# Mutating a minibinder against a Halorubrum restriction endonuclease

A tyrosine on one of the target's helices is the landmark of this site, which also takes in aliphatic side chains, charged residues and stretches of strand. The target is a restriction endonuclease from Halorubrum, possibly a single domain of it, and the binder is a 65-residue minibinder.

Target sequence: MSDIRYCYFPRTHAPPDFVDEIVAGFRANEDAISTAEGDNGLKSDDVLDVVRDDLEAIGFEIEEGKANDEKIFRPVLFGENGEADLQYEVDGYHESKRYGLEVEASRAVLGNALYRDIVQAAVMVQVDTLVLVVPNVYRYNSGGRTTESRAYEKSSDVIDTVYASGRIELPFETLLIGY

Starting binder: SRLARLIRIVIYMFGPMPDYEYDPEFEALKREYEEIVAAGRLDDEKALRRILKKMLKIVLKGKYQ

Predicted structure:
Amino acid sequence: MSDIRYCYFPRTHAPPDFVDEIVAGFRANEDAISTAEGDNGLKSDDVLDVVRDDLEAIGFEIEEGKANDEKIFRPVLFGENGEADLQYEVDGYHESKRYGLEVEASRAVLGNALYRDIVQAAVMVQVDTLVLVVPNVYRYNSGGRTTESRAYEKSSDVIDTVYASGRIELPFETLLIGY
Amino acid sequence: SRLARLIRIVIYMFGPMPDYEYDPEFEALKREYEEIVAAGRLDDEKALRRILKKMLKIVLKGKYQ
């Protein structure tokens, strides 16, 4: 049984066939990235680097580094003459499928990062599906104790709530991957 | 309008953030949006675009250009 888990949102939609190719890319690298047995020691950039070749093979563009010309920016607002007015940085993007990619590796996924990723995807006019990649488990020290958080399940609950609320309608579907 | 829909998403997502901090500029922008709604001016794209852009700079911090 693979440690790499996924679910697709809204729950009323079957995952498109392309989802299997994305998940296979992460599963091919399971031994290097899995959080099931403990802290894997990887930052989000490290996880992205590990899966880069498999994701690029299925058509993703993946950020190359921290320099501005190595980042991927996608438009949010357009100005004059078809030029972007506001663009946001993403970890990866599949142009023909219109899939955005965000990889999280830290405690921040249990804080604001998940909500920011959703807002970011919503305002990008060229994203129809958000691939959100989070640890299955995050372990940290708080108050002198090691605390274990089930980051995948918590993320799933937040995303479920957003799609079920009826107060807003997200303009994209979501693939949540737990590693 | 699409801009109004996006503003509602930003407002909906910002409040439940676990590390939420009161931001007086964000609250002022929210009030400006509510005034536009009350006036029936959801077609005022210039005003809505300005509100959205400012809200996003507050919420998304540092990932834009």

All structures and binding outcomes here are computed predictions, not measurements. Each mutation is made in the best binder so far, called the reference.

## Aspartate 19 to methionine

The binder's Asp19 lies in a loop and forms a backbone hydrogen bond with the target's Asn112. Does changing it to methionine leave binding better or worse?

Prediction: Neither; binding looks about equal, and Asp19 stays. Methionine keeps the hydrogen bond and adds packing on target Gly111 and Asn112, while binder Arg49 loses touch with target Leu77. The useful contact here probably comes from the backbone, which either residue supplies.

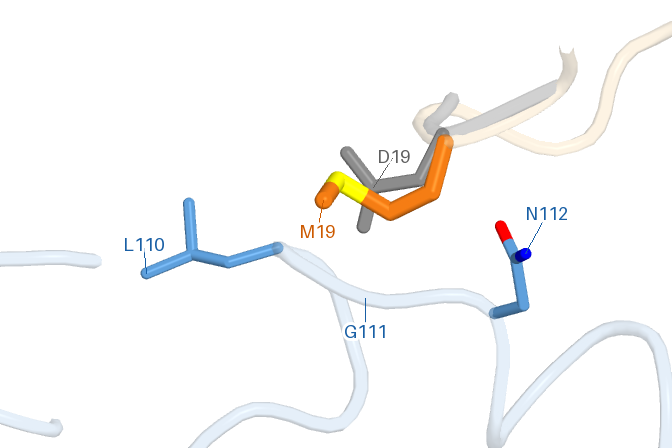
Aspartate 19 to methionine, with the old side chain in gray, the new one in orange and target Leu110, Gly111 and Asn112 in blue. Each close-up shows one of several predicted models, with close polar atoms joined by dashes; a bond that most other predictions lack is treated as absent in the text.

## Leucine 56 to methionine

In the binder's third helix, Leu56 rests on target Val123 and makes a backbone hydrogen bond to Tyr88. Which better describes the methionine mutant, a stronger binder than the reference or a weaker one?

Prediction: Neither; it binds equivalently, so Leu56 remains. Methionine lies against target Tyr88, Val119 and Val123 without the hydrogen bond, and binder Leu60 gives up its contact with Val119. Gains and losses appear to cancel.

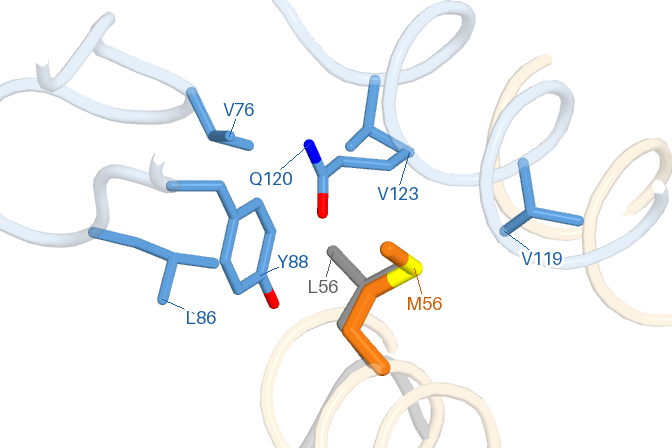
Leucine 56 to methionine, among target Leu86, Tyr88, Val119 and Val123.

## Methionine 13 to leucine

Met13, in the binder's first helix, sits against target Tyr115, Ile118, Val119 and Val162. How does a mutant with leucine here compare with the reference in affinity?

Prediction: It outperforms the reference and takes its place. Leucine keeps the three aliphatic partners and lets go of Tyr115. Elsewhere, binder Lys63 settles against target Arg116 and Gln120, and binder Lys61 no longer sits near the like charge of Arg116. A compact, less flexible side chain may fit this hydrophobic patch better, though the distant shifts could also contribute.

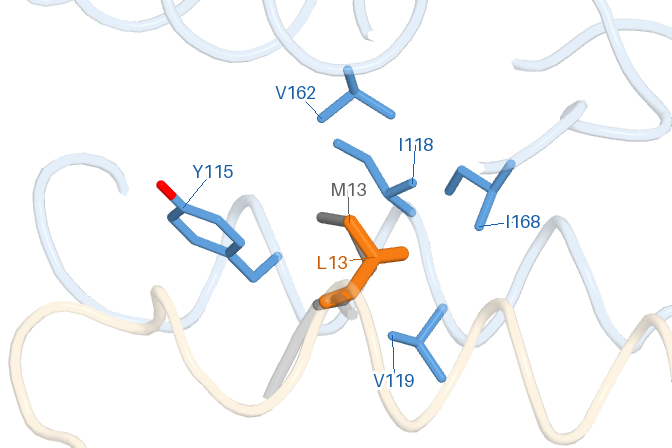
Methionine 13 to leucine, with target Tyr115, Ile118, Val119, Val162 and Ile168.

## Tyrosine 20 to glutamate

The binder's loop residue Tyr20 only grazes target Asn112. Is binding better or worse with glutamate in its place?

Prediction: Far worse, and Tyr20 is kept. Glutamate finds no lasting partner on the target. The binder's first helix gains some contacts, but its Leu13 loses target Val119 and Val162, and its Pro16 loses Tyr115. The tyrosine's own contact cannot explain so large a drop; it may support the binder's shape.

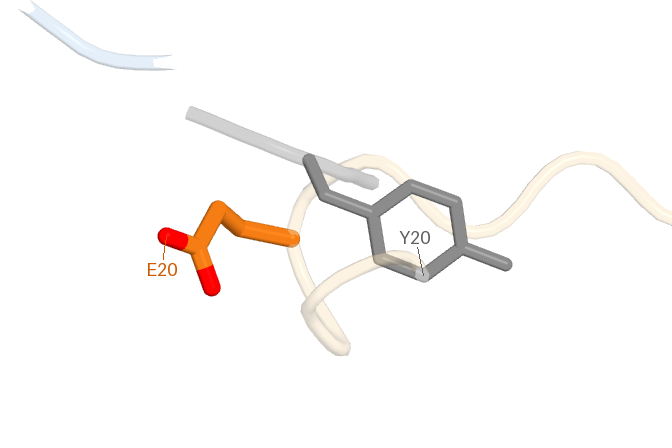
Tyrosine 20 to glutamate, with the old binder laid onto the new pose and no target residue near enough to draw.

## Leucine 13 to tyrosine

The binder's Leu13 nestles among target Ile118, Val119 and Val162. Does tyrosine here make a stronger binder or a weaker one?

Prediction: A much weaker one, so Leu13 stays. Tyrosine touches target Tyr115, Ile118, Val162 and Leu170 but leaves Val119. Its bulky ring and polar hydroxyl probably suit this aliphatic patch poorly. Like methionine, it reaches further than leucine yet fares worse, suggesting that fit matters more than reach.

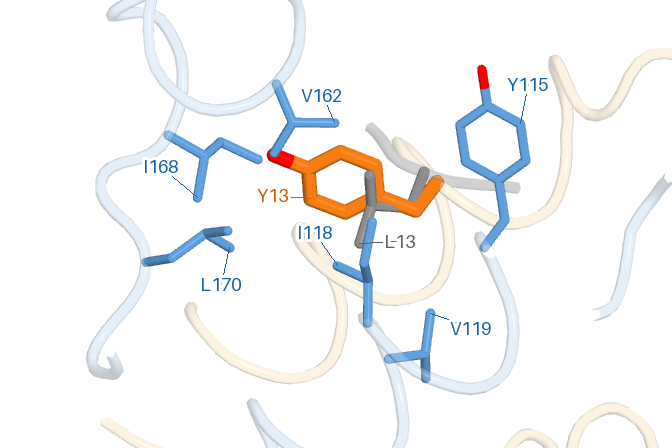
Leucine 13 to tyrosine, beside target Tyr115, Ile118, Val119, Val162 and Leu170.

## Proline 18 to leucine

Pro18, in the loop after the binder's first helix, lies against target Gly111, Asn112 and Tyr115. Where does the leucine mutant stand in affinity relative to the reference?

Prediction: It falls far short, and Pro18 is retained. Leucine makes no stable contact with the target. Its binder neighbors suffer too: Met17 loses target Arg116, and Asp19 loses its hydrogen bond to Asn112. Proline's ring restricts the backbone and likely holds this loop in a shape that matches the target.

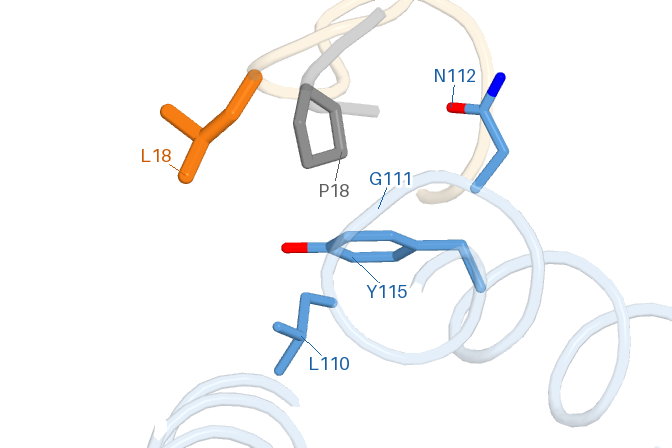
Proline 18 to leucine, near target Leu110, Gly111, Asn112 and Tyr115.

## Lysine 53 to arginine

From the binder's third helix, Lys53 leans on target Leu77 and forms a salt bridge with Asp85. Does arginine leave the binder holding the target better or worse?

Prediction: Worse, so Lys53 remains. Arginine preserves the salt bridge but loses Leu77, and binder Lys61 again comes close to the positive Arg116 of the target. Charge alone seems insufficient here, with lysine's hydrocarbon stem perhaps supplying useful packing.

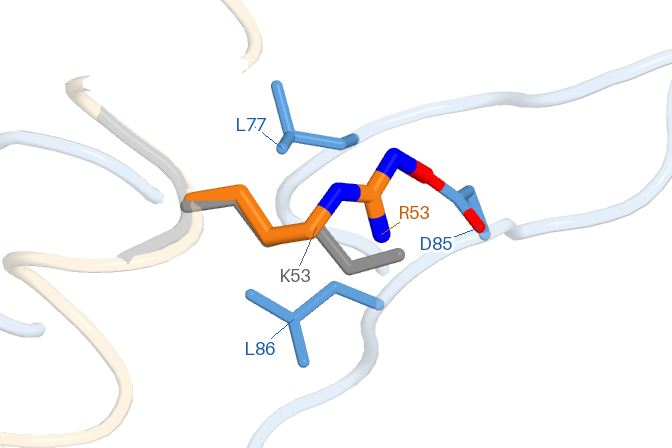
Lysine 53 to arginine, with target Leu77, Asp85 and Leu86.

## Isoleucine 9 to asparagine

Ile9, on the binder's first helix, presses against target Ile168. Is the asparagine mutant a stronger binder than the reference or a weaker one?

Prediction: A far weaker one, and Ile9 stays. Asparagine only brushes target Ile168, Glu169 and Pro171, although binder Leu13 now reaches Ile168. A polar amide is costly to take out of water and is probably a poor substitute on this hydrophobic surface.

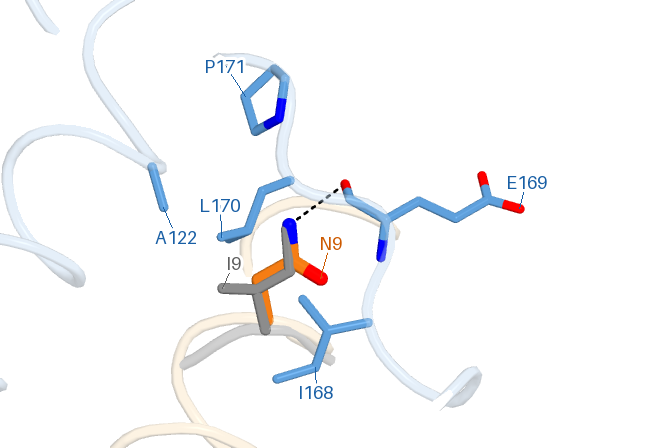
Isoleucine 9 to asparagine, facing target Ala122, Ile168, Glu169, Leu170 and Pro171.

## Tyrosine 64 to asparagine

Near the binder's C-terminus, Tyr64 contacts target Tyr88 and Glu89 and hydrogen-bonds to Gln120. How does affinity compare when it becomes asparagine?

Prediction: The mutant outperforms the reference and is carried forward. Asparagine lies against target Phe73 and Glu89, giving up Tyr88 and the bond to Gln120, while binder Leu56 shifts from target Tyr88 to Leu86. The smaller residue may let the tail sit more comfortably along the target's strands.

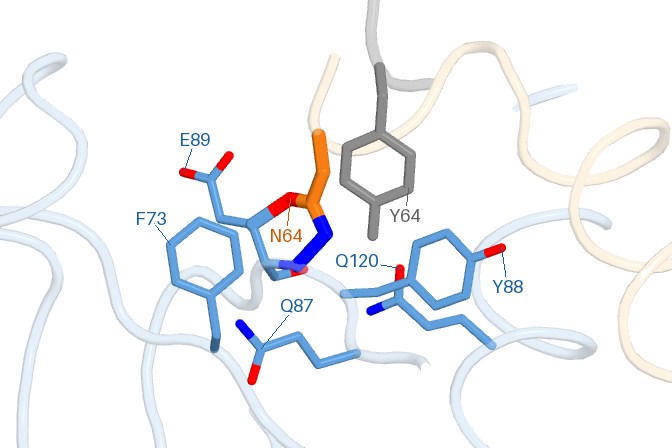
Tyrosine 64 to asparagine, with target Phe73, Tyr88, Glu89 and Gln120.

## Isoleucine 9 to valine

In the current reference, binder Ile9 touches target Ala122 as well as Ile168. Is binding better or worse when it is shortened to valine?

Prediction: Worse, so isoleucine is kept. Valine holds on to Ile168 but misses Ala122, and binder Lys63 loses a salt bridge with target Glu102. Taken with the asparagine mutant, this suggests that the position needs both hydrophobic character and enough length.

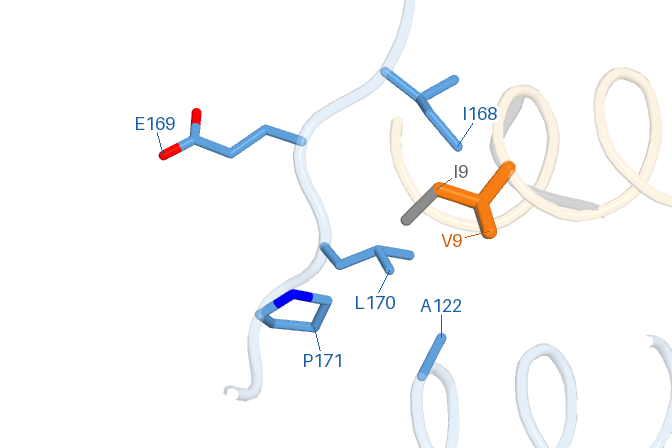
Isoleucine 9 to valine, near target Ala122, Ile168 and Leu170.

## Asparagine 64 to glutamine

The binder's Asn64 rests on target Phe73 and Glu89. Does glutamine, longer by a methylene group, give a stronger binder or a weaker one?

Prediction: A weaker one, and Asn64 stays. Glutamine moves over to target Leu86 and Tyr88. Both it and tyrosine touch Tyr88 and miss Phe73, so asparagine's advantage plausibly lies in its short length and placement more than in the amide itself.

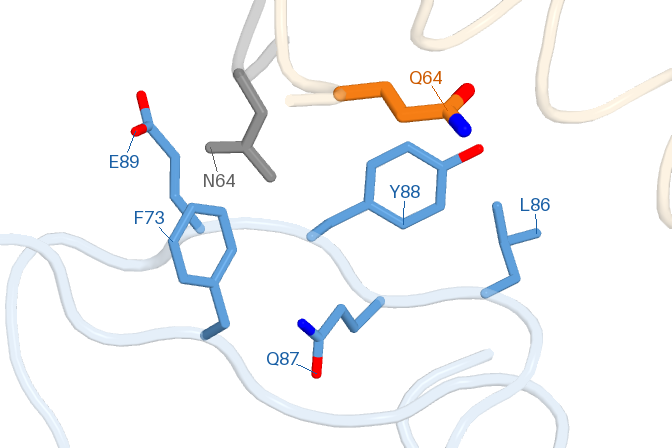
Asparagine 64 to glutamine, alongside target Phe73, Leu86, Tyr88 and Glu89.

## Tyrosine 12 to phenylalanine

Tyr12, in the binder's first helix, covers target Ser165, Arg167 and Ile168. How does the phenylalanine mutant measure up to the reference in affinity?

Prediction: It matches the reference closely, and Tyr12 remains. Phenylalanine touches the same target residues. The ring seems to do the work, with little help from the hydroxyl.

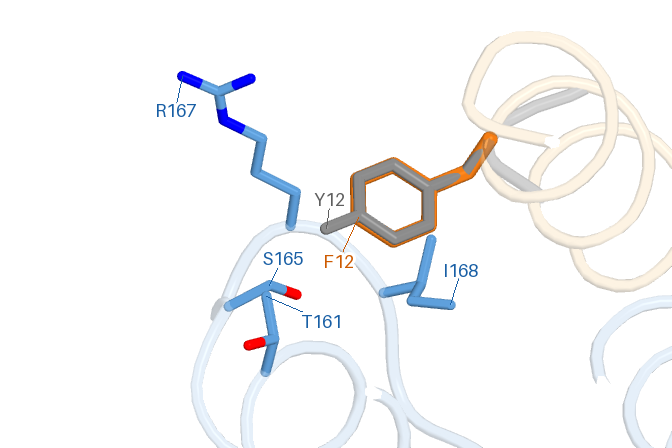
Tyrosine 12 to phenylalanine, with target Thr161, Ser165, Arg167 and Ile168.

## Proline 16 to alanine

At the end of the binder's first helix, Pro16 meets the site's landmark, target Tyr115. Does alanine leave binding better or worse?

Prediction: Better, and this mutant becomes the reference. Alanine still meets Tyr115, while binder Leu13 gains target Ile168 and binder Ile9 loses Ala122. These contacts do not clearly explain the gain. Alanine favors helices and restores a backbone NH, which may help the helix seat itself.

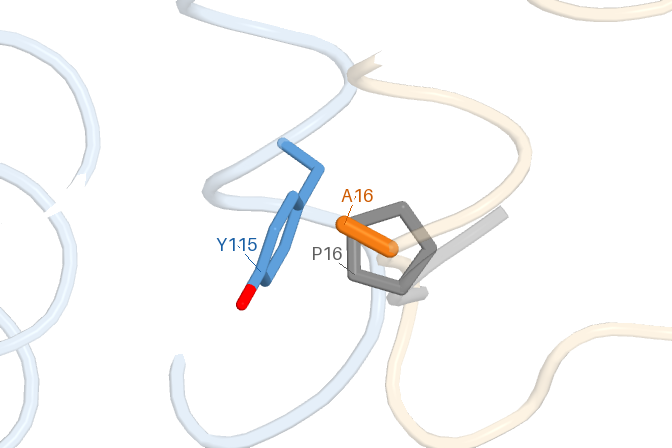
Proline 16 to alanine, next to target Tyr115.

## Valine 59 to glutamate

Val59, in the binder's third helix, touches target Val119 and makes a backbone hydrogen bond to Arg116. Which describes the glutamate mutant, stronger or weaker than the reference?

Prediction: Much weaker, so Val59 is retained. Glutamate keeps both contacts and adds a hydrogen bond to target Tyr88, but binder Leu60 loses Arg116 and Val119, and binder Leu13 loses Ile168. Placing a charge against a hydrophobic surface and disturbing the nearby packing probably costs more than the new bond repays.

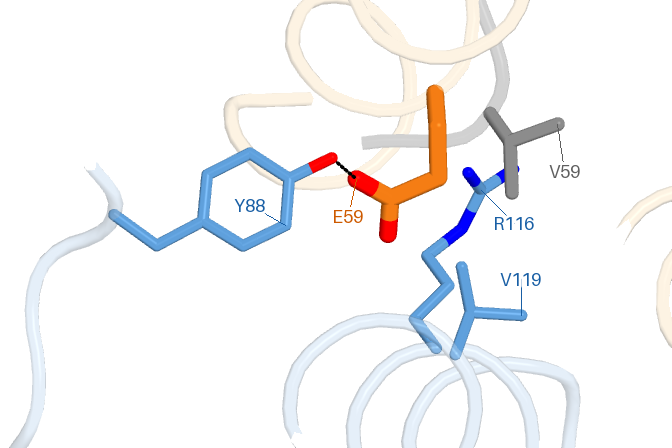
Valine 59 to glutamate, among target Tyr88, Arg116 and Val119.

## Methionine 17 to leucine

The binder's loop residue Met17 lies across target Asn112 and Tyr115. How does affinity with leucine here compare with that of the reference?

Prediction: It falls far short, and Met17 stays. Leucine has the same partners, so the contacts leave the drop unexplained. One possibility is that flexible, unbranched methionine fits against the tyrosine ring in a way leucine cannot.

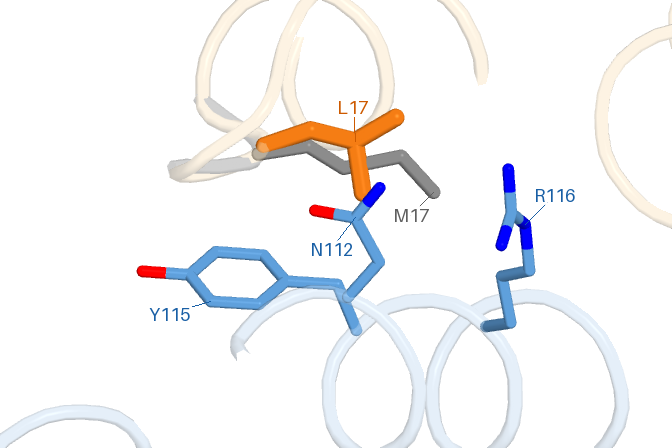
Methionine 17 to leucine, with target Asn112, Tyr115 and Arg116.

## Arginine 5 to tyrosine

Early in the binder's first helix, Arg5 hydrogen-bonds to the backbone of target Glu169. Is the target bound better or worse with tyrosine here?

Prediction: Neither; binding looks about equal, and Arg5 remains. Tyrosine also makes the hydrogen bond and adds packing on target Glu169 and Pro171, while binder Leu6 loses Val123. The added packing may be worth little, or may be offset by that loss.

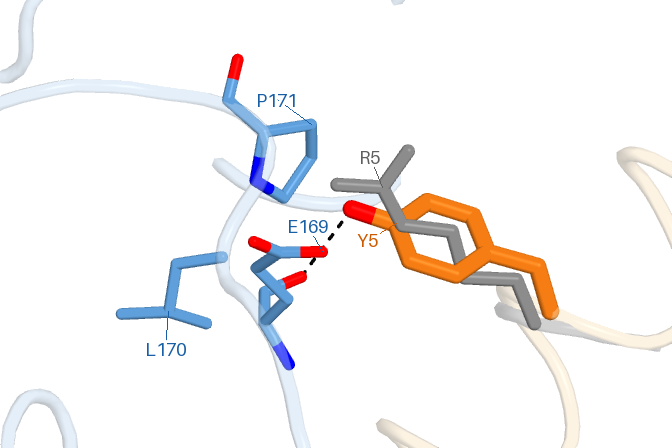
Arginine 5 to tyrosine, beside target Glu169, Leu170 and Pro171.

## Leucine 6 to methionine

Leu6, also in the binder's first helix, sits on target Val123. Does methionine make a stronger binder or a weaker one?

Prediction: Neither; it binds equivalently, so Leu6 is kept. Methionine sits on Val123 too, while binder Ile9 regains target Ala122 and binder Leu13 loses Ile168. Either hydrophobic side chain appears adequate.

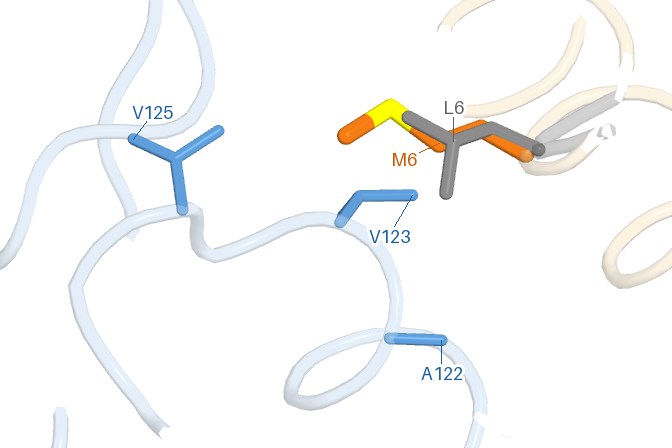
Leucine 6 to methionine, near target Ala122, Val123 and Val125.

## Arginine 5 to glutamate

Glutamate reverses the charge of binder Arg5, whose contact is the hydrogen bond to the backbone of target Glu169. How does this mutant compare with the reference in affinity?

Prediction: It matches the reference closely, and Arg5 stays. Glutamate loses the bond and only skims Glu169. Since arginine, tyrosine and glutamate fare alike, this position probably contributes little.

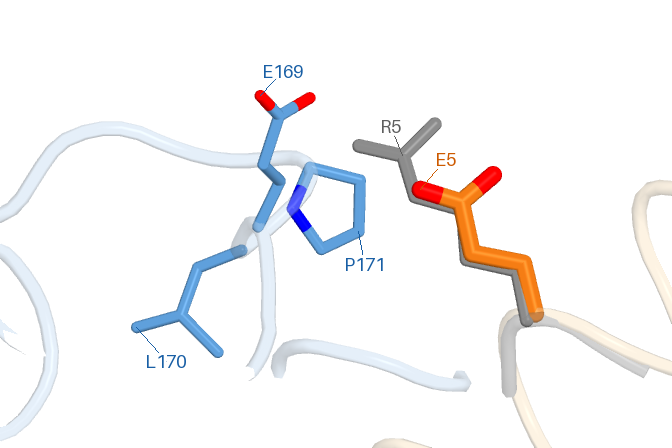
Arginine 5 to glutamate, with target Glu169, Leu170 and Pro171.

## The resulting binder

The best design carries methionine 13 to leucine, proline 16 to alanine and tyrosine 64 to asparagine. It is predicted to bind far better than the starting binder, and its interface is modelled with confidence.

Final binder: SRLARLIRIVIYLFGAMPDYEYDPEFEALKREYEEIVAAGRLDDEKALRRILKKMLKIVLKGKNQ

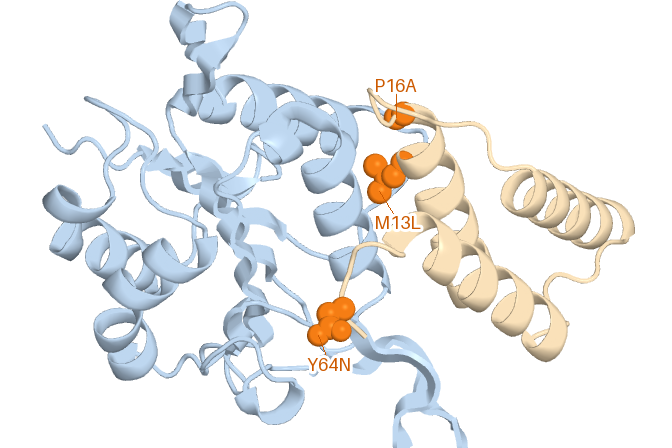
The whole final complex, with the target in pale blue, the binder in pale orange and the mutated binder side chains Leu13, Ala16 and Asn64 as orange spheres.

## What does this target want from a binder?

The predictions favor well-sized aliphatic side chains on the hydrophobic surface formed by target Ile118, Val119, Val162 and Ile168. Among the residues tried, that means isoleucine at binder position 9, leucine at 13 and valine at 59. Around target Tyr115, they favor alanine at binder position 16, methionine at 17 and proline at 18, with Tyr20 retained despite its slight contact.

Along the target's strands, the preferences are binder Lys53, which combines packing on Leu77 with a salt bridge to Asp85, and the short binder Asn64 against Phe73 and Glu89. Binder positions 5, 6, 12, 19 and 56 tolerate the substitutions tried.

The predictions argue against polar, charged or oversized residues on the hydrophobic surface, and against replacing the loop proline. They also discourage assuming that a similar side chain is safe: valine at binder position 9, leucine at 17, arginine at 53 and glutamine at 64 all lower the expected affinity.